Designing a minibinder against a Rokubacteria protein

The surface this binder covers is largely helical, with exposed hydrophobic side chains and an arginine-rich stretch beside them. It belongs to a mycothiol-dependent maleylpyruvate isomerase metal-binding domain-containing protein from unclassified Candidatus Rokubacteria. All structures here are models, and every effect on binding is computed rather than measured.

Target sequence, possibly one domain of the protein: MAWYGPPMSAMSFLSARLMETWLHGHDVTDALGLERRDTDRVRHILVLGVRTRAFAYALRGLPAPAAPVRVELVLPSGARWEDGEAGAENRIAGAAVDFCRVVTHRRHVDDTALLVEGPAAREWMLVAQAYAGPPAPGRKPGQFPRANPR

Starting binder, 80 residues: WYRRLIKDLKEMLKELADEFDEIMSKHGGKAKDVNQEEIRRWKQYLQQTVELFSRFDDGDGEDDVDFDLLDFDDDDDLLI

Here is the predicted structure of the unmutated complex.
């Protein structure tokens, strides 16, 4: 069977399986109008999301992204999770779970409270796909409007 | 190092399973409010993931991992 993403270790495979389990749970909580009971262990999804940036571009036949993007997220406990060069012009900040939702296609970035600065960060949040498979359009903007918009 | 990582991933799996059980206990009677295929799919992924972790613990892992489980045909088609 053809391998669509970057080469994966067994640990990445297990993490990806957990991510897929997590996102299917999100479909159920969306249908019931319930909130998820996320813990800081969603950080494993964050790692996959960041590590699959170039993969998402390749899936769509786009040139590999070159601009650095700083990621500054807050885990469910309130702990910070950060990636990329501090001071980068392109920046994504906000709740870690919102980043998980974007990279698993459970929310369009505009339906989250993520702060997205710079054109490379914006492009990434529109093309991101942390799971293997053909390029998917994801959720549309406004499909899951926030109850308390920024 | 990877033993710590596997242990942490197992804790995440337990958290996901506990969340499933709690939702089914409190809200499982709302069949009309929830697509039954979505519940079935979530349960199937949980069960398959538990089995995968059990098999993975017994070995080196990398050479024994079934990459077909990562194939988009397996994930994006019908696990209904």
């Amino acid at each position: 069977m053809a391998w669509y993403g970057p080469p994966m270790s067994a640990m990445s495979f297990l993490s990806a399986r957990l991510m897929e389990t997590w996102l299917h749970g999100h479909d159920v909580t969306d249908a019931l109008g319930l909130e998820r009971r996320d813990t800081d262990r969603v950080r494993h999804i964050l790692v996959l999301g960041v590590r699959t940036r170039a993969f998402a571009y390749a899936l769509r036949g786009l040139p590999a992204p070159a601009a650095p993007v700083r990621v500054e997220l807050v885990l469910p406990s309130g702990a910070r999770w950060e990636d990329g060069e501090a001071g980068a012009e392109n920046r994504i900040a906000g709740a870690a779970v919102d980043f998980c939702r974007v990279v698993t296609h459970r929310r369009h970035v505009d339906d989250t409270a993520l702060l997205v600065e710079g054109p490379a960060a914006r492009e990434w949040m529109l093309v991101a796909q942390a799971y293997a498979g053909p390029p998917a359009p994801g959720r549309k903007p406004g499909q899951f409007p926030r109850a308390n918009p920024r | 190092w990877y033993r710590r990582l596997i242990k942490d991933l197992k804790e995440m799996l337990k958290e996901l399973a506990d969340e499933f059980d709690e939702i089914m206990s409190k809200h499982g009677g709302k069949a009309k409010d929830v697509n039954q295929e979505e519940i079935r799919r979530w349960k199937q992924y949980l069960q398959q993931t538990v089995e995968l972790f059990s098999r993975f613990d017994d070995g080196d892992g990398e050479d024994d991992v079934d990459f077909d489980l990562l194939d988009f045909d397996d994930d994006d088609d019908l696990l209904i």

The binder has a long helix followed by an acidic tail. Each mutant is made from the best design so far and compared with it.

1. What does D75→V do to the binder's tail, where the aspartate has no lasting contact with the target? The mutant scores level with the start. Valine finds no steady partner either, which probably explains the indifference.

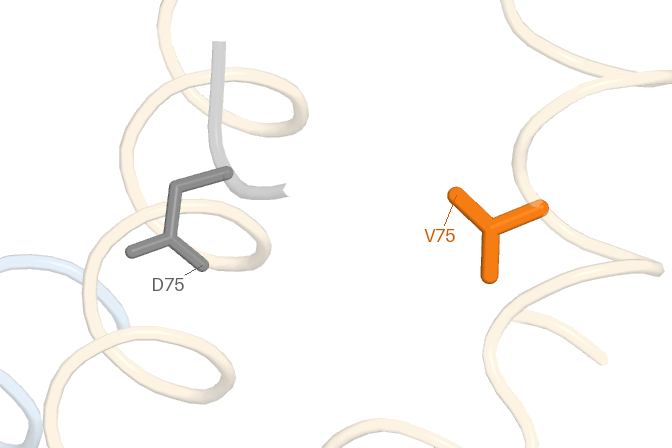
D75→V with the old binder laid onto the new pose, the old side chain gray and the new one orange; target residues, blue in these close-ups, are too distant to appear. Each close-up shows one of several predicted models, with close polar atoms joined by dashes; the description keeps to bonds found in a majority of the models.

2. How does M12→D fare, given that the binder's methionine lies against target L18, R41, H44 and I45? It scores far below the start, and no reliable complex is predicted. Burying a charge beside leucine and isoleucine is probably too costly, even with an arginine nearby.

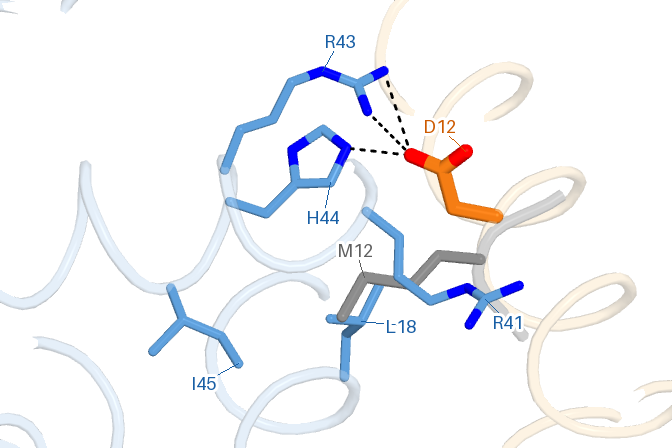
M12→D with target L18, R41, R43, H44 and I45.

3. What follows from E19→I/L70→M? Binder E19 forms a salt bridge with target R36 and a hydrogen bond to the backbone of R37, while binder L70 touches target F13. The pair falls far below the start, with no dependable placement. Isoleucine can make neither polar interaction, a plausible cause, though the mutations are not tested apart.

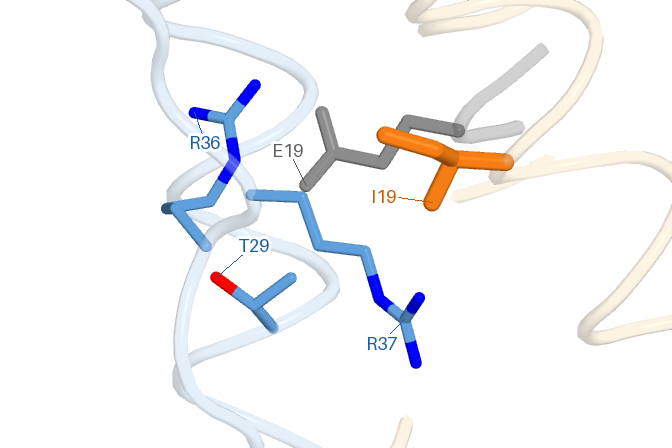
E19→I with target T29, R36 and R37, the mutant laid onto the earlier pose.

4. And M12→A, which shortens the side chain lying against target L18, R41, H44 and I45? This scores about the same as the start. Alanine still touches L18 and R41, while the binder shifts and its L9 and L13 lose target L18. Aspartate's problem was therefore probably its charge more than its size.

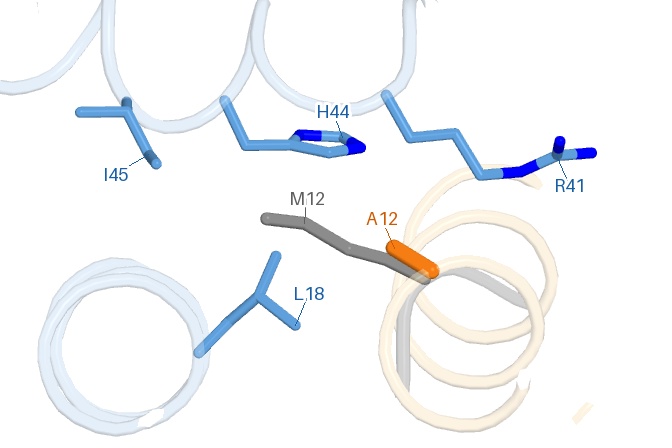
M12→A with target L18, R41, H44 and I45.

5. Does E38→D/D71→S matter, when binder E38 only grazes target D27 and V28 and binder D71 has no stable partner? The score hardly moves. The pose shifts, the new aspartate sits near the like charge of target D27, and the serine stays unengaged. Both positions seem peripheral.

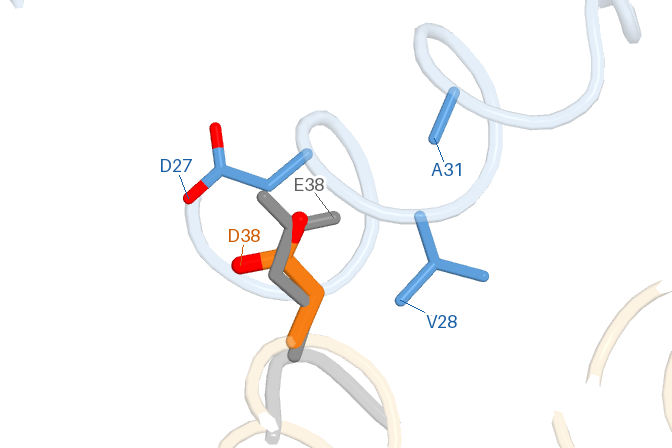
E38→D with target D27, V28 and A31.

6. What about G61→A, at a binder loop glycine with no persistent target contact? It ties with the start. Alanine restricts the backbone more, and the pose moves, but the added methyl group finds no lasting partner.

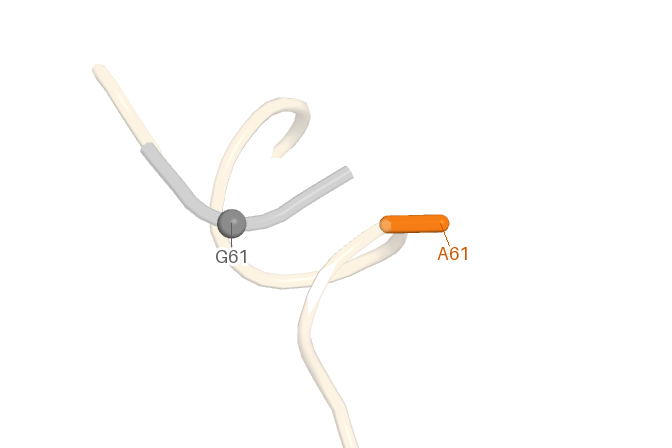
G61→A with the old binder laid onto the new pose and no target residue close enough to draw.

7. Where does W42→R/D73→L lead? Binder W42 covers target H24, G25 and V28 and hydrogen-bonds to the backbone of T21; binder D73 has no steady contact. The mutant lands far below the start and cannot be placed with confidence. Trading a well-seated ring for a flexible, charged chain is the likelier cause, although it is not isolated.

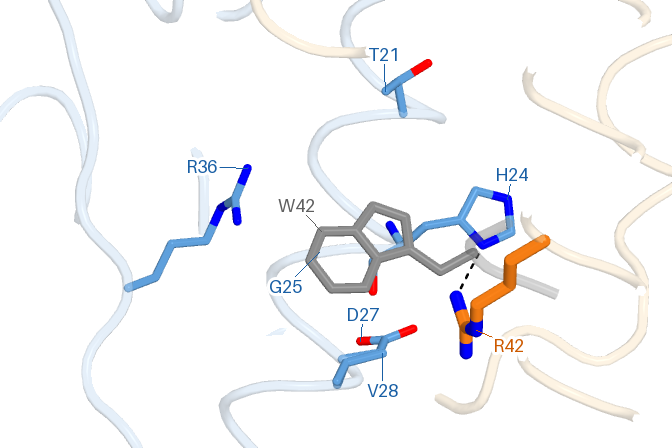
W42→R with target T21, H24, G25, D27, V28 and R36.

8. How does the binder take L16→Y, where leucine rests against target T21 and W22? The score is essentially unchanged. Tyrosine keeps both partners; elsewhere, binder T49 gains target L18, while binder D8 and E19 lose hydrogen bonds involving backbone atoms. The site appears to have room for a ring without rewarding it.

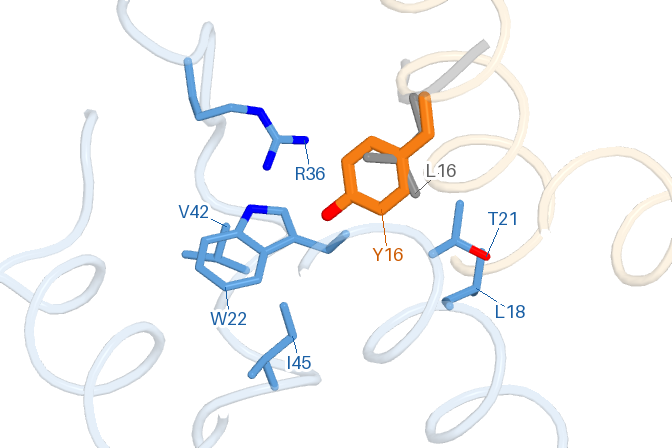
L16→Y with target L18, T21, W22, R36, V42 and I45.

9. What comes of Y2→I/T49→M? Binder Y2 touches target M11, and binder T49 leans on target R17 and hydrogen-bonds to T21. Together the mutations score far below the start, yielding no trustworthy complex. Methionine is longer and lacks threonine's hydroxyl, which may be the trouble, but Y2→I could also contribute.

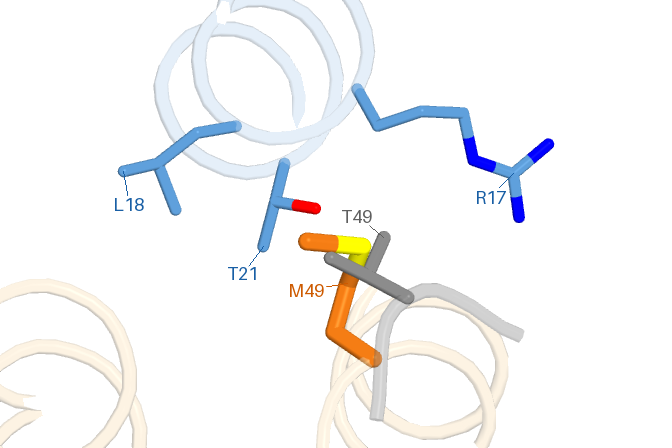
T49→M with target R17, L18 and T21.

10. What happens with D8→W/L46→N? Binder D8 forms salt bridges with target R41 and R43 and a hydrogen bond with H44, while binder L46 meets target T21. The score drops far below that of the start, and the binding pose is uncertain. Tryptophan removes a charge pairing and asparagine makes a nonpolar contact polar; either could be responsible.

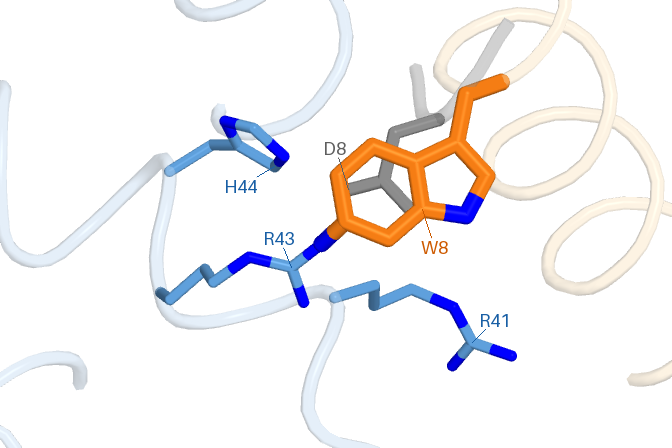
D8→W with target R41, R43 and H44.

11. How does L9→F/Y45→S compare? Binder L9 touches target L18 and H44, and binder Y45 lies along target R17, E20, T21 and H24. This mutant scores above the start and becomes the best design so far. In a shifted pose, phenylalanine keeps leucine's partners and adds target M11, L14 and S15, while serine hydrogen-bonds to target T21 and still touches H24. Fuller hydrophobic packing and the new bond may both help, but their shares are unknown.

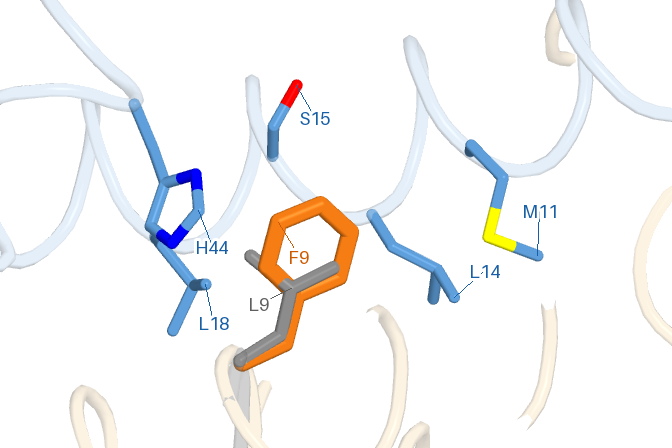
L9→F with target M11, L14, S15, L18 and H44.

12. What does W42→Y make of the binder ring that spans target H24, G25 and V28 and bonds to the T21 backbone? It scores above the best design so far and is carried forward. Tyrosine gives up that hydrogen bond but lies against all the same residues. Other contacts rearrange, with binder M12 trading target H44 for W22 and binder Y2 reaching target G5 and P6. The smaller ring may let the helix settle more comfortably.

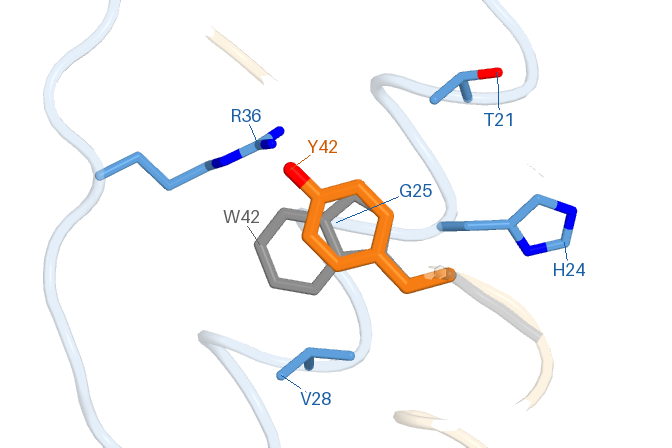
W42→Y with target T21, H24, G25, V28 and R36.

13. What is the effect of E22→R/F56→L, when binder E22 pairs with target R37 and binder F56 touches target P6 and L14? The mutant scores on a par with the best design so far. The new arginine lies against R37 despite their like charges, and leucine keeps only L14. That salt bridge seems dispensable, perhaps because water screens the charges.

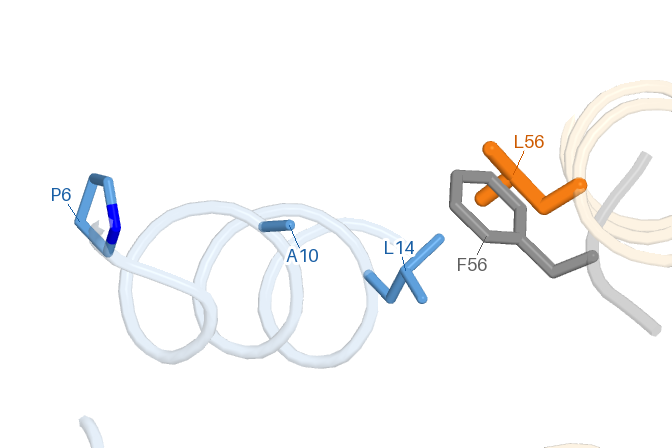
F56→L with target P6, A10 and L14.

14. Consider L16→E/F53→V: what happens when binder L16, against target T21 and W22, changes along with binder F53, against target L14? The result is far below the best design so far, with no credible pose. Since tyrosine was tolerated at 16, a charge beside W22 is a reasonable suspect, but shrinking F53 may also leave a gap.

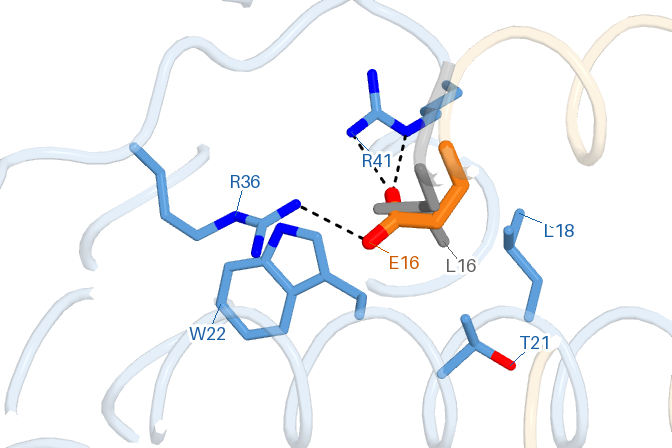
L16→E with target L18, T21, W22, R36 and R41.

15. What does E19→K do at the binder's salt bridge to target R36? It scores far below the best design so far. The binder shifts, and lysine only brushes target T29, L34 and E35. Attraction to R36 has probably turned into repulsion, and this single mutation supports the suspicion that losing E19 hurt in mutant 3.

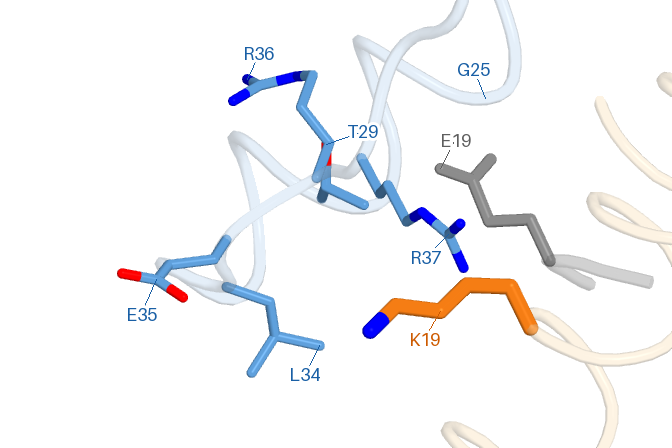
E19→K with target G25, T29, L34, E35, R36 and R37.

16. How about L5→I/E11→Q, with binder L5 touching target M11 and binder E11 touching target R41? The score matches the best design so far closely. Both replacements keep their partners. E11 made no salt bridge, which may be why its charge is not missed.

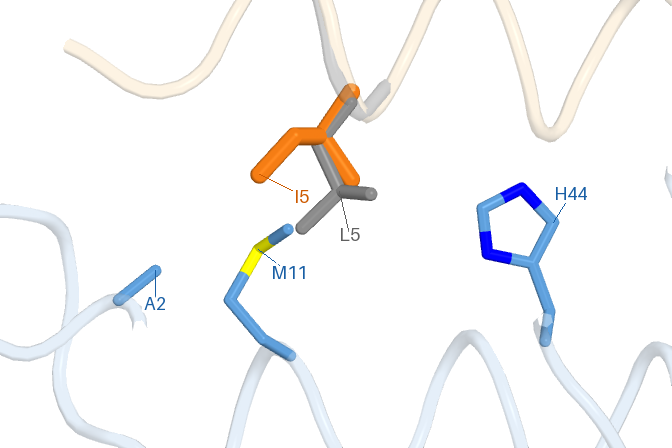
L5→I with target A2, M11 and H44.

17. What results from Y2→E/F56→Y? Binder Y2 now lies against target W3, G5 and P6, and binder F56 against target P6 and L14. The pair scores above the best design so far and takes its place. Glutamate touches target M11 instead, tyrosine retains L14, and binder F53 regains target L18. These contacts do not clearly explain the gain, and neither mutation can be credited alone.

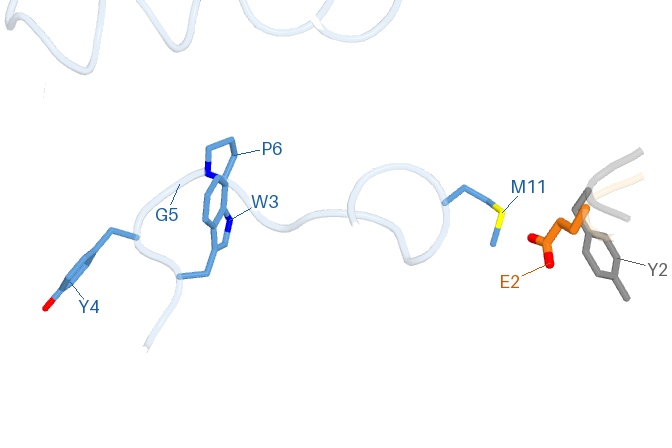
Y2→E with target W3, Y4, G5, P6 and M11.

18. What does T49→Q do to the binder threonine that hydrogen-bonds to target T21? The mutant ends up far below the best design so far, without a convincing pose. Glutamine can also form hydrogen bonds, so its length is the likely problem, as methionine's may have been in mutant 9.

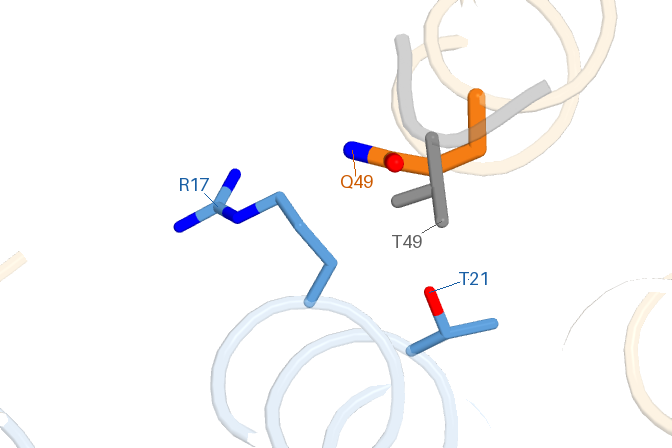
T49→Q with target R17 and T21.

The best design overall is mutant 17, which carries Y2→E/L9→F/W42→Y/Y45→S/F56→Y. It scores far above the start, and its interface is predicted with confidence.

Final binder: WERRLIKDFKEMLKELADEFDEIMSKHGGKAKDVNQEEIRRYKQSLQQTVELFSRYDDGDGEDDVDFDLLDFDDDDDLLI

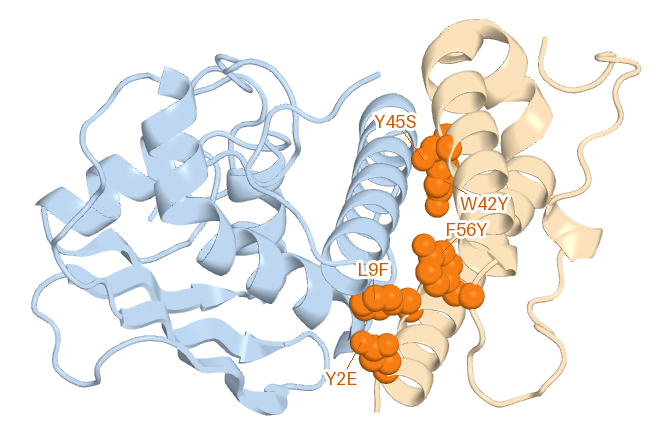
The final complex, with the target pale blue, the binder pale orange and the side chains that differ from the start as orange spheres.

The predictions favor a helix that lays nonpolar side chains along target M11, L14, L18 and W22. Binder F9, M12, L16 and F53 fill this role, with alanine tolerated at 12 and tyrosine at 16. Avoid an acid at 12, and probably at 16. Over target H24, G25 and V28, they favor an aromatic ring at binder 42, tyrosine more than tryptophan.

Around target T21, the modelled preference is for short hydroxyl side chains: threonine at binder 49 and, less certainly, serine at 45. Longer residues at 49 are best avoided. The target's arginines are met by acids, with binder E19 against R36 best supported and lysine there strongly disfavored. Binder D8 and E15 also pair with target R41 and look worth keeping, though neither was changed alone. The charges at binder 11 and 22 appear optional, and the mutations tried at 61, 71 and 75 bring no predicted benefit.